# Reading the interface between a minibinder and a GrpB family protein

The target was a GrpB family protein from Candidatus Saccharibacteria.

Target sequence: MSVIVKEYSSKLIERFTQEKYRLSKLLPTDIKIEHVGSSAVFIGGKNIIDILIGVPKRKDMIFIKNILTKNGYFEGSDNHEDRIFLANTKEETGEGDFHVHICPIKEESYENFIILRNFLKNNPEKAQEYLKKKYEFAKEANFDRKKYKALKSAYVSKLLVEAKK

Starting minibinder sequence: MKEELEEMIEVVDEFLEKYEESEDGEEFFEWLANSEAFDKYMKLFKKIGGPDVFEDVLMQPAEDLEELAERLAERLKEYKEFVEEKLKKQ

In silico complex, binder last:
């Protein structure tokens, strides 16, 4: 891990720990709270901290979402039966924003976050390749958020196949 | 509550052992934030109560994770004493 990445990772770890402790006090004890995404792998980029919140059952997702919207989070528009997205600001406004993903524990939506994080942590060259690909997808998508997500999703699916071997 | 107090002592001891075993503060906090021990701590703390050492430590500025880990370890030792005193009164 380079010196620059280590200094960056230390700040992200501190901020995640603070927010995890805050959320742990607000949420029921059967809720899982995990650090995921690029910031959990320490590969650089923007200071967005992705938090995975695991709930026991799909029906619990709405209850947890409602707690979060009363405590500094705003629901995003890209929700599914097995995933709800929130952010701590309506607009991305700089360093250290939190993005929350609510998923049911034991479902693929939840497990894939964990599998991908652990794979990239154990394979730094793959993590750097992924960062480079995300940059390439952003350029190819040219501000089309839907196209960017499609390109990234296809690439992540390939990574997950490799990680599950 | 006797069993919960004994279990909390074990969890705090696990935190302190990991602190001593870790090469730096980054290793310690990365483990802590993702550990089953942290989950157990939170569940027990909600039942036992007492000084909120994580909030107290995290609210104070620190120069780095090493200083933060050292402060947390010191406060966890104090919390262990609180739990032990509560256990004696059971």
């Amino acid at each position: 891990m380079s010196v620059i990445v280590k200094e960056y990772s230390s700040k992200l770890i501190e901020r995640f720990t603070q927010e995890k402790y805050r959320l742990s006090k607000l949420l029921p004890t059967d809720i899982k709270i995990e650090h995921v995404g690029s910031s959990a792998v320490f590969i650089g980029g923007k200071n967005i901290i992705d938090i995975l919140i695991g709930v026991p059952k799909r029906k619990d997702m709405i209850f947890i979402k409602n707690i979060l919207t009363k405590n500094g989070y705003f629901e995003g528009s890209d929700n599914h039966e097995d995933r709800i997205f929130l952010a701590n600001t309506k607009e991305e406004t700089g360093e250290g924003d939190f993005h929350v993903h609510i998923c049911p524990i034991k479902e693929e939506s939840y497990e894939n976050f964990i599998i991908l994080r652990n794979f990239l942590k154990n394979n730094p060259e793959k993590a750097q390749e992924y960062l480079k690909k995300k940059y390439e997808f952003a350029k190819e998508a040219n501000f089309d958020r839907k196209k960017y997500k499609a390109l990234k999703s296809a690439y992540v699916s390939k990574l997950l196949v490799e990680a599950k071997k | 509550m006797k069993e919960e107090l004994e279990e909390m002592i074990e969890v705090v001891d696990e935190f302190l052992e990991k602190y001593e075993e870790s090469e730096d503060g980054e290793e310690f906090f990365e483990w802590l934030a993702n550990s089953e021990a942290f989950d157990k701590y939170m569940k027990l703390f909600k039942k036992i109560g007492g000084p909120d050492v994580f909030e107290d430590v995290l609210m104070q500025p620190a120069e780095d994770l090493e200083e933060l880990a050292e402060r947390l370890a010191e406060r966890l030792k104090e919390y262990k004493e609180f739990v032990e005193e509560k256990l004696k009164k059971q």

Every structure and outcome here reflects a computed view of the interface, not a laboratory measurement.

## Binder helices 2 and 4, facing target Thr17 and Tyr21

The Glu55→Asp mutant's predicted grip on the target was looser than that of the starting design, which remained the incumbent, or best design so far. In binder helix 4, Glu55 had rested against target Tyr21 and formed a salt bridge with target Lys25. Asp55 only grazed those residues. Aspartate has the same charge as glutamate but is one methylene shorter, so the likely problem was reach: a negative charge helps most when the side chain can carry it close to its partner.

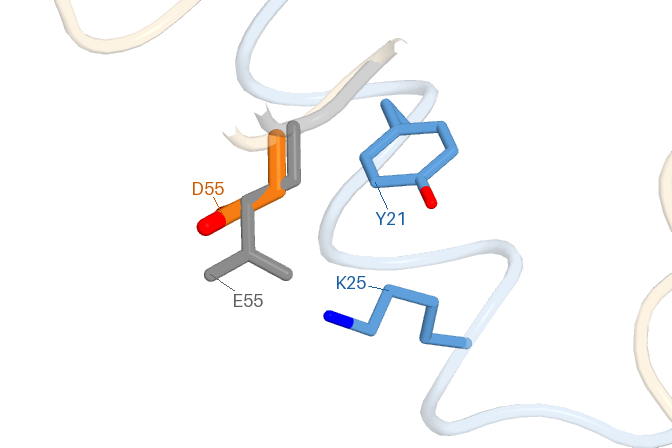
Binder Glu55→Asp, with the old side chain in gray, the new one in orange, and target Tyr21 and Lys25 in blue. Dashes in these pictures mark polar contacts in a single prediction; the discussion ignores those that don't recur across predictions.

Phe29→Ser was flagged by the prediction as probably binding far more loosely than the incumbent, and was discarded. Phe29, in binder helix 2, had lain against target Thr17, whereas serine merely brushed target Ile13. Elsewhere, binder Glu30 came away from target Phe42, binder Leu68 left target Glu14, and binder Asp39 lost its salt bridge to target Lys32. Replacing a large hydrophobic ring with a small polar group may have left a gap that disturbed the seating of the surrounding helices.

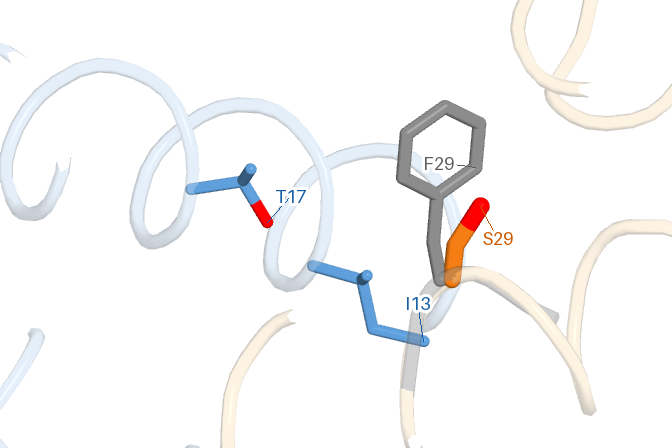
Binder Phe29→Ser, shown with target Ile13 and Thr17.

For the Phe54→Leu mutant, computed binding showed a gain over the incumbent, and the edit was carried forward. Both side chains at this helix 4 position packed against target Tyr21, but the surrounding contacts changed. Binder Met59 now met target Gln18 and Tyr21, while binder Leu58 stopped packing against target Gln18. Binder Leu68 also left target Glu14, and the salt bridge from binder Asp39 to target Lys32 disappeared. The smaller leucine plausibly let helix 4 settle more comfortably around the tyrosine ring while preserving a hydrophobic contact.

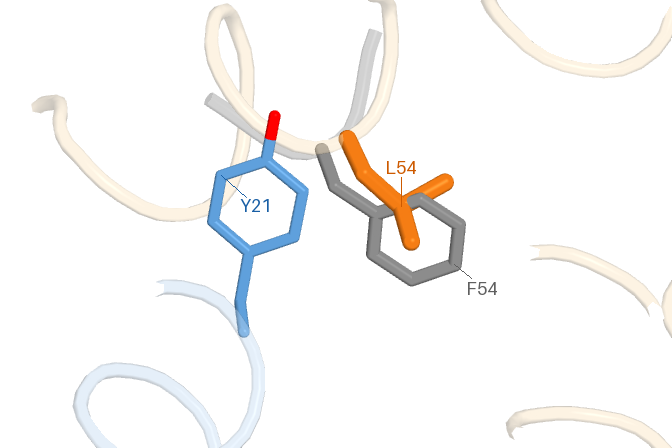
Binder Phe54→Leu beside target Tyr21.

## Where binder helix 2 meets helix 3

The Glu36→Asp mutant was predicted to associate with the target about as readily as the incumbent, so Glu36 stayed. This helix 3 glutamate had scarcely reached target Lys32, and aspartate formed a salt bridge with it. An added ion pair need not improve binding, and here its attraction may have been offset by the cost of drawing both charges away from water.

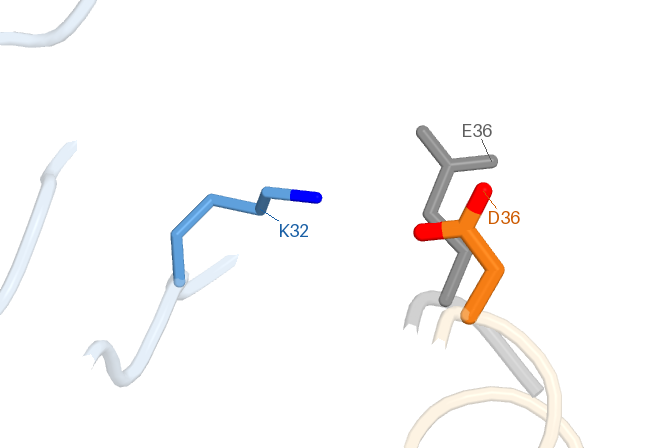
Binder Glu36→Asp beside target Lys32.

The Ala33→Pro mutant's modelled grip was tighter than before, and it became the incumbent, with Leu54 retained. Ala33, in binder helix 2, had touched target Phe16 and made a backbone hydrogen bond to target Lys20. Proline preserved these interactions and extended the packing to target Thr17 and Lys20, while binder Glu30 gained contact with target Ile13. Proline often disrupts helices because it lacks a backbone amide hydrogen. Here its compact ring appeared to fit the target surface, and its rigidity may have helped hold the local backbone in a suitable shape.

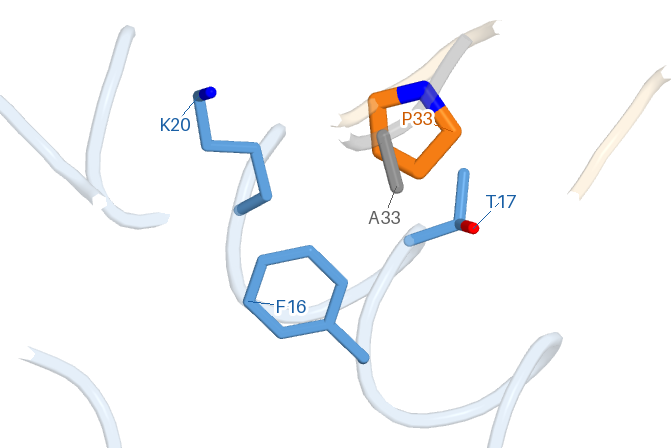
Binder Ala33→Pro, shown with target Phe16, Thr17 and Lys20.

## In and around the binder's contact face

Pro51→Phe was predicted to bind far more loosely than the incumbent and was not kept. Neither residue at this binder loop position made lasting contact with the target, yet the binder shifted in the complex. Binder Glu26 lost a hydrogen bond to target Ser10, binder Glu30 left target Ile13, and binder Lys46 left target Lys25. Direct contacts at position 51 could not explain the result. One possibility is that proline's restricted backbone had shaped the loop between helices 3 and 4, helping to position both.

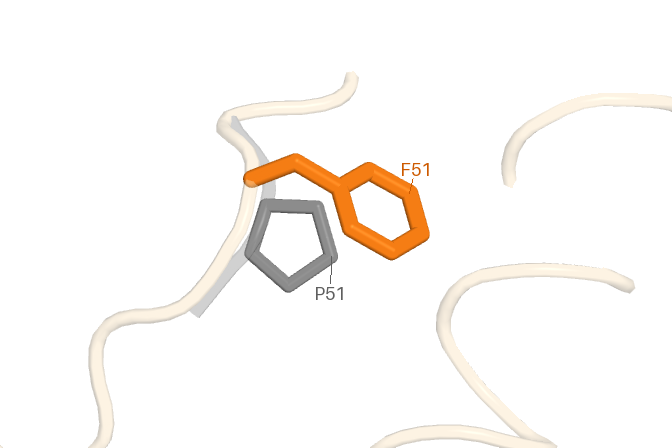
Binder Pro51→Phe, with no target residue near enough to be drawn.

Predicted binding for the Met59→Phe mutant was on a par with the incumbent, which stayed in place. In binder helix 4, phenylalanine lay against target Gln18 and Tyr21 just as methionine had. A flexible nonpolar chain and an aromatic ring apparently covered this patch about equally well.

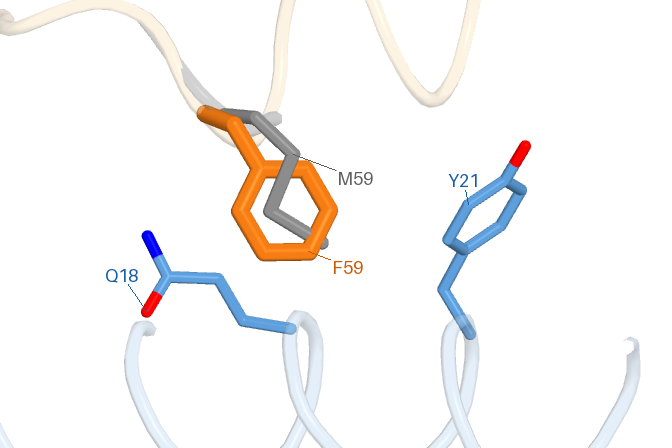
Binder Met59→Phe, shown with target Gln18 and Tyr21.

The Leu32→Phe mutant was expected to associate about as readily as the incumbent, and the edit was left behind. Leu32, in binder helix 2, had no consistent partner on the target. The larger phenylalanine reached target Thr17, but binder Glu30 lost its contact with target Ile13. The changes may have cancelled, which illustrates why a new contact has to be weighed against what moves around it.

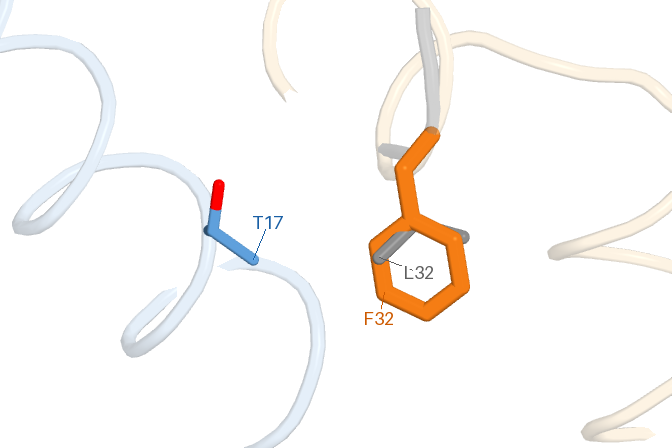
Binder Leu32→Phe beside target Thr17.

The Glu66→Asp mutant's computed grip was neither appreciably tighter nor looser than before, and the incumbent stood. Neither acid at this helix 5 position engaged the target steadily. The same shortening had been costly at binder position 55, but here there was presumably no partner to fall short of.

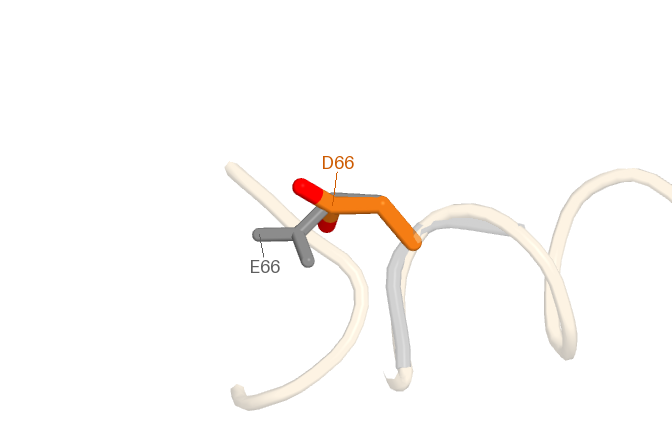
Binder Glu66→Asp, with no target residue close enough to appear.

Lys40→Ile came out as probably indistinguishable from the incumbent in predicted binding, and was not adopted. The edit exchanged a positive charge in binder helix 3 for a branched hydrophobic group, but neither side chain held a persistent contact with the target. That probably explained why so large a chemical change mattered so little.

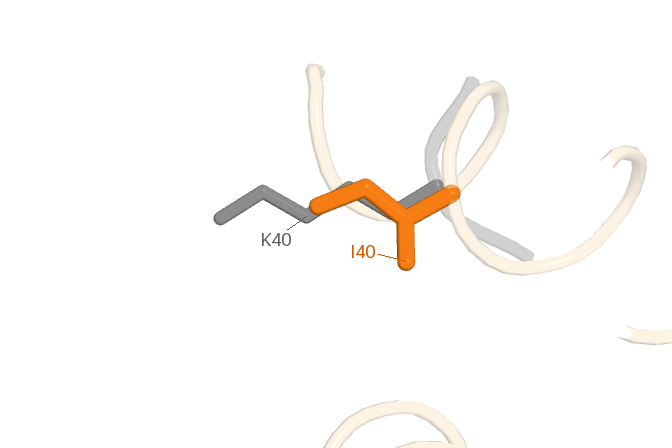
Binder Lys40→Ile, with no target residue within drawing distance.

For the Leu65→Asp mutant, modelled binding showed a large loss relative to the incumbent, and Leu65 was retained. From binder helix 5, the leucine had nestled against target Ser10, Ile13 and Glu14. Aspartate found no stable contact, and the binder adopted a different placement on the target. A short, charged side chain was probably a poor cover for the nonpolar target Ile13, and it may also have been repelled by target Glu14.

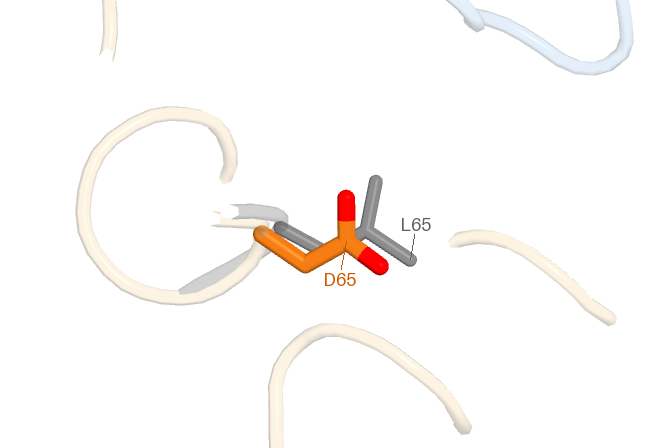
Binder Leu65→Asp, with the old binder overlaid on the new pose and no target residue close enough to be drawn.

The Lys46→His mutant was predicted to associate far less readily than the incumbent and was set aside. Lys46, in binder helix 3, had hydrogen-bonded to the backbone of target Ser24 and Leu27 while lying along target Lys25 and Thr29. Histidine maintained none of this, and the binder moved. At this site a target helix gives way to a loop, an arrangement that typically leaves backbone carbonyls open to a donor such as lysine's amino group. Histidine, shorter and mostly uncharged, probably could not serve them in the same way.

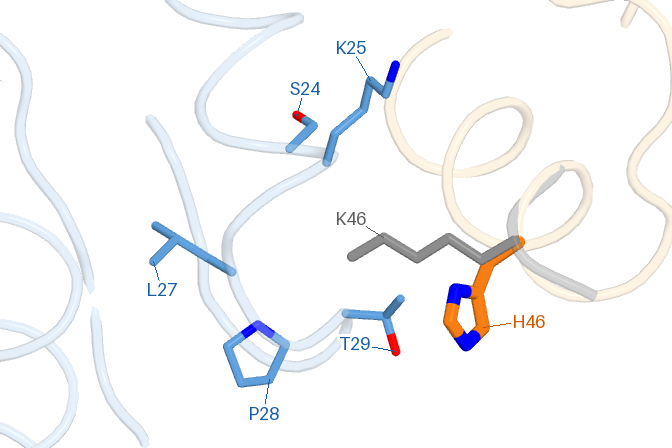
Binder Lys46→His, shown with target Ser24, Lys25, Leu27, Pro28 and Thr29.

## Along the target helix from Ile13 to Tyr21

The Pro33→Gln mutant's predicted grip was looser than the incumbent's, so proline stayed. Glutamine kept the contact with target Phe16 and the backbone hydrogen bond to target Lys20. It also reached target His35, touching it and forming a hydrogen bond, but gave up proline's packing against target Thr17 and Lys20. Nearby, binder Glu26 moved from target Lys6 and Ser10 to Ser9 and Ile13, and binder Glu30 lost target Ile13. Together with the earlier alanine, this suggested that proline's close, rigid fit was worth more than an additional polar interaction.

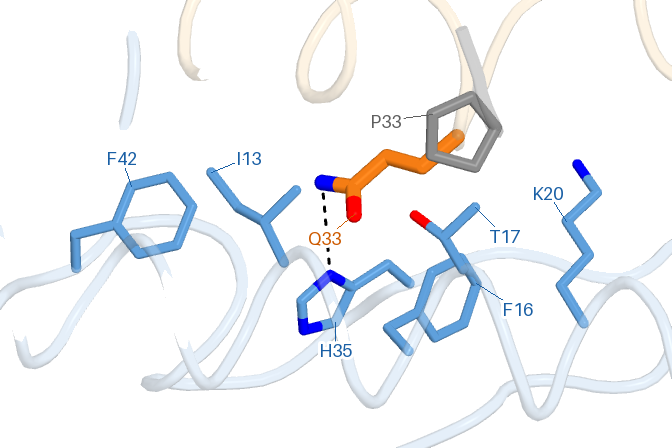
Binder Pro33→Gln among target Ile13, Phe16, Thr17, Lys20, His35 and Phe42.

Leu58→Ile was flagged as probably no different from the incumbent in computed binding, and Leu58 remained. Both isomers, in binder helix 4, sat against target Thr17 and Tyr21 and made a backbone hydrogen bond to target Gln18. Elsewhere, binder Glu26 switched its hydrogen bond from target Ser10 to Ser9. Position 58 seemed to tolerate a change in branching when size and hydrophobicity were preserved.

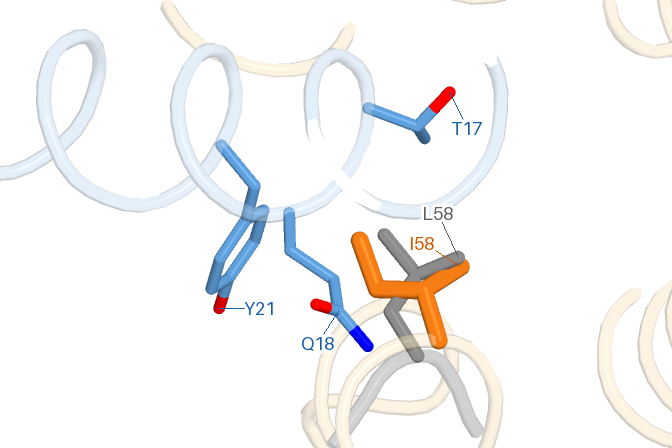
Binder Leu58→Ile, shown with target Thr17, Gln18 and Tyr21.

For the Leu54→Trp mutant, the predicted result was a loss of binding relative to the incumbent, and the edit was dropped. Tryptophan still met target Tyr21, and binder Asp52 gained packing against that ring, but binder Glu55 and Met59 both lost theirs. The bulky indole may have crowded its helix 4 neighbors away from a shared partner. This reading also fitted the original phenylalanine, since binder Met59 packed against the tyrosine with leucine at position 54 but with neither aromatic residue.

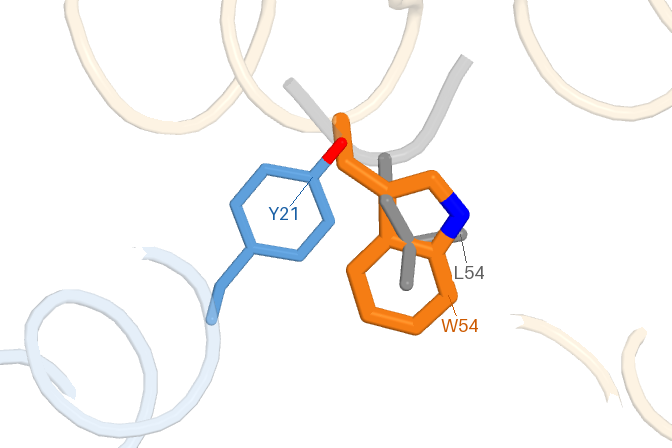
Binder Leu54→Trp beside target Tyr21.

The Phe29→Met mutant was modelled as associating about as readily as the incumbent, which was unchanged. Methionine only skimmed target Ile13 and Thr17, where phenylalanine had packed against the threonine. Binder Glu26 also lost its hydrogen bond to target Ser10, and binder Leu65 its contact with target Glu14. The contacts alone did not explain why methionine was tolerated when serine had fared so poorly. Hydrophobic bulk, perhaps supporting helix 2 within the binder, may have mattered more here than direct contact with target Thr17.

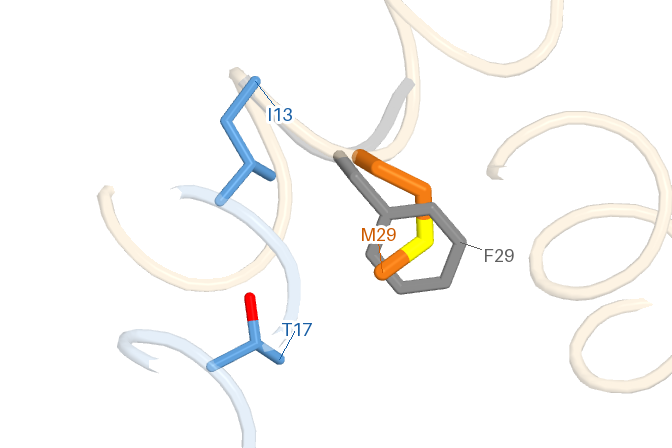
Binder Phe29→Met, shown with target Ile13 and Thr17.

## The charged side chains of binder helix 3

The Lys46→Leu mutant's expected grip was far looser than the incumbent's, and lysine was kept. The hydrogen bonds to the backbone of target Ser24 and Leu27 vanished, and the binder lay in a different arrangement, with Leu46 against target Leu131 and Lys132. Leucine can mimic the nonpolar stem of lysine, but its side chain cannot donate a hydrogen bond. Taken with histidine, it pointed to a need for both length and a charged, hydrogen-bonding tip.

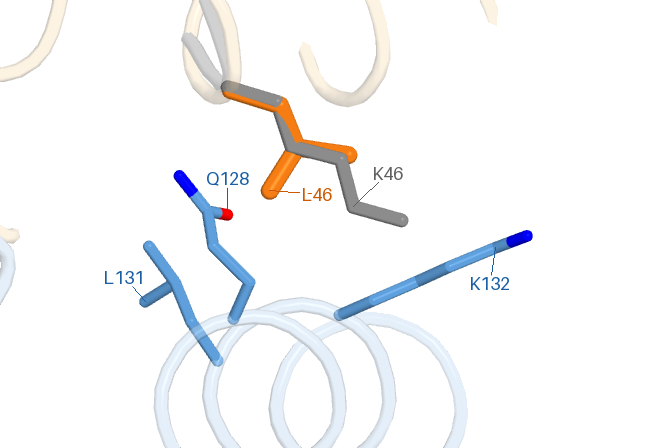
Binder Lys46→Leu with target Gln128, Leu131 and Lys132, the old binder overlaid on the new pose.

Asp39→Leu was predicted to be a far looser binder than the incumbent and was not taken forward. In the incumbent, binder Asp39 formed a salt bridge with target Lys20. With leucine, the binder could not be placed reliably on the target, so no new contacts could be assigned. A reasonable inference is that the edit removed a useful charge pairing and put a nonpolar group beside the target lysine, although the uncertain structure left the mechanism open.

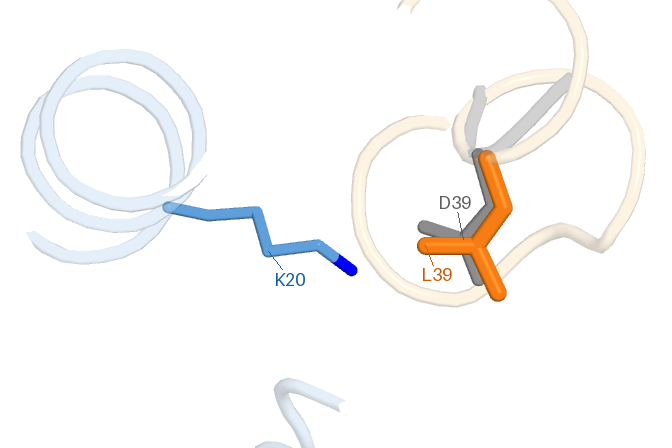
Binder Asp39→Leu with target Lys20, the mutant overlaid on the earlier design's pose.

## The interface as a whole

The best design overall carried Phe54→Leu and Ala33→Pro, and its predicted binding was far better than that of the starting design. Its interface was modelled with confidence.

Final minibinder sequence: MKEELEEMIEVVDEFLEKYEESEDGEEFFEWLPNSEAFDKYMKLFKKIGGPDVLEDVLMQPAEDLEELAERLAERLKEYKEFVEEKLKKQ

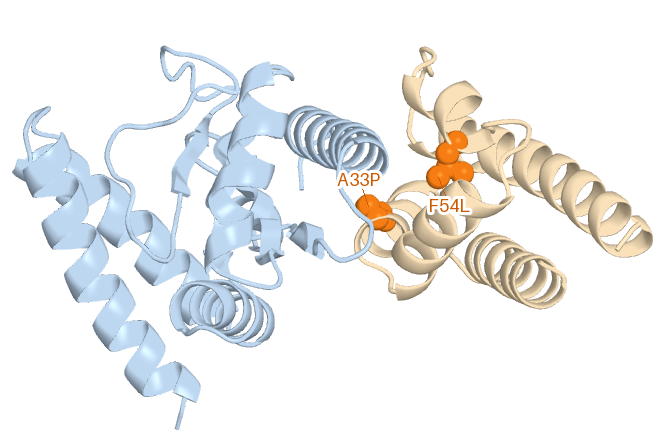
The whole final complex, with the target in pale blue, the binder in pale orange, and the changed binder side chains, Pro33 and Leu54, as orange spheres.

The predictions favored closely fitted, largely nonpolar packing along the target helix from Ser10 to Lys25. Target Tyr21 was a focal point, surrounded by binder Phe38, Met42, Leu54, Glu55, Leu58 and Met59 and hydrogen-bonded by binder Asp52, although positions 38, 42 and 52 were never varied. On the binder, position 54 did best with leucine, while 58 accepted leucine or isoleucine and 59 accepted methionine or phenylalanine. Toward the other end of that target helix, the preferred binder residues were proline at 33, a sizeable hydrophobic side chain at 29, and leucine rather than an acid at 65.

Around this packing, the predictions favored charged side chains that reached specific partners: binder Asp39 for target Lys20, binder Glu55 for target Lys25, and binder Lys46 for the backbone of target Ser24 and Leu27. They were indifferent to the edits tried at binder positions 32, 36, 40 and 66, even when a new contact appeared. They argued against shortening binder Glu55, removing the charge at 39 or 46, crowding position 54 with an aromatic ring, putting small polar residues at 29 or 65, and exchanging Pro33 for glutamine or the loop's Pro51 for phenylalanine.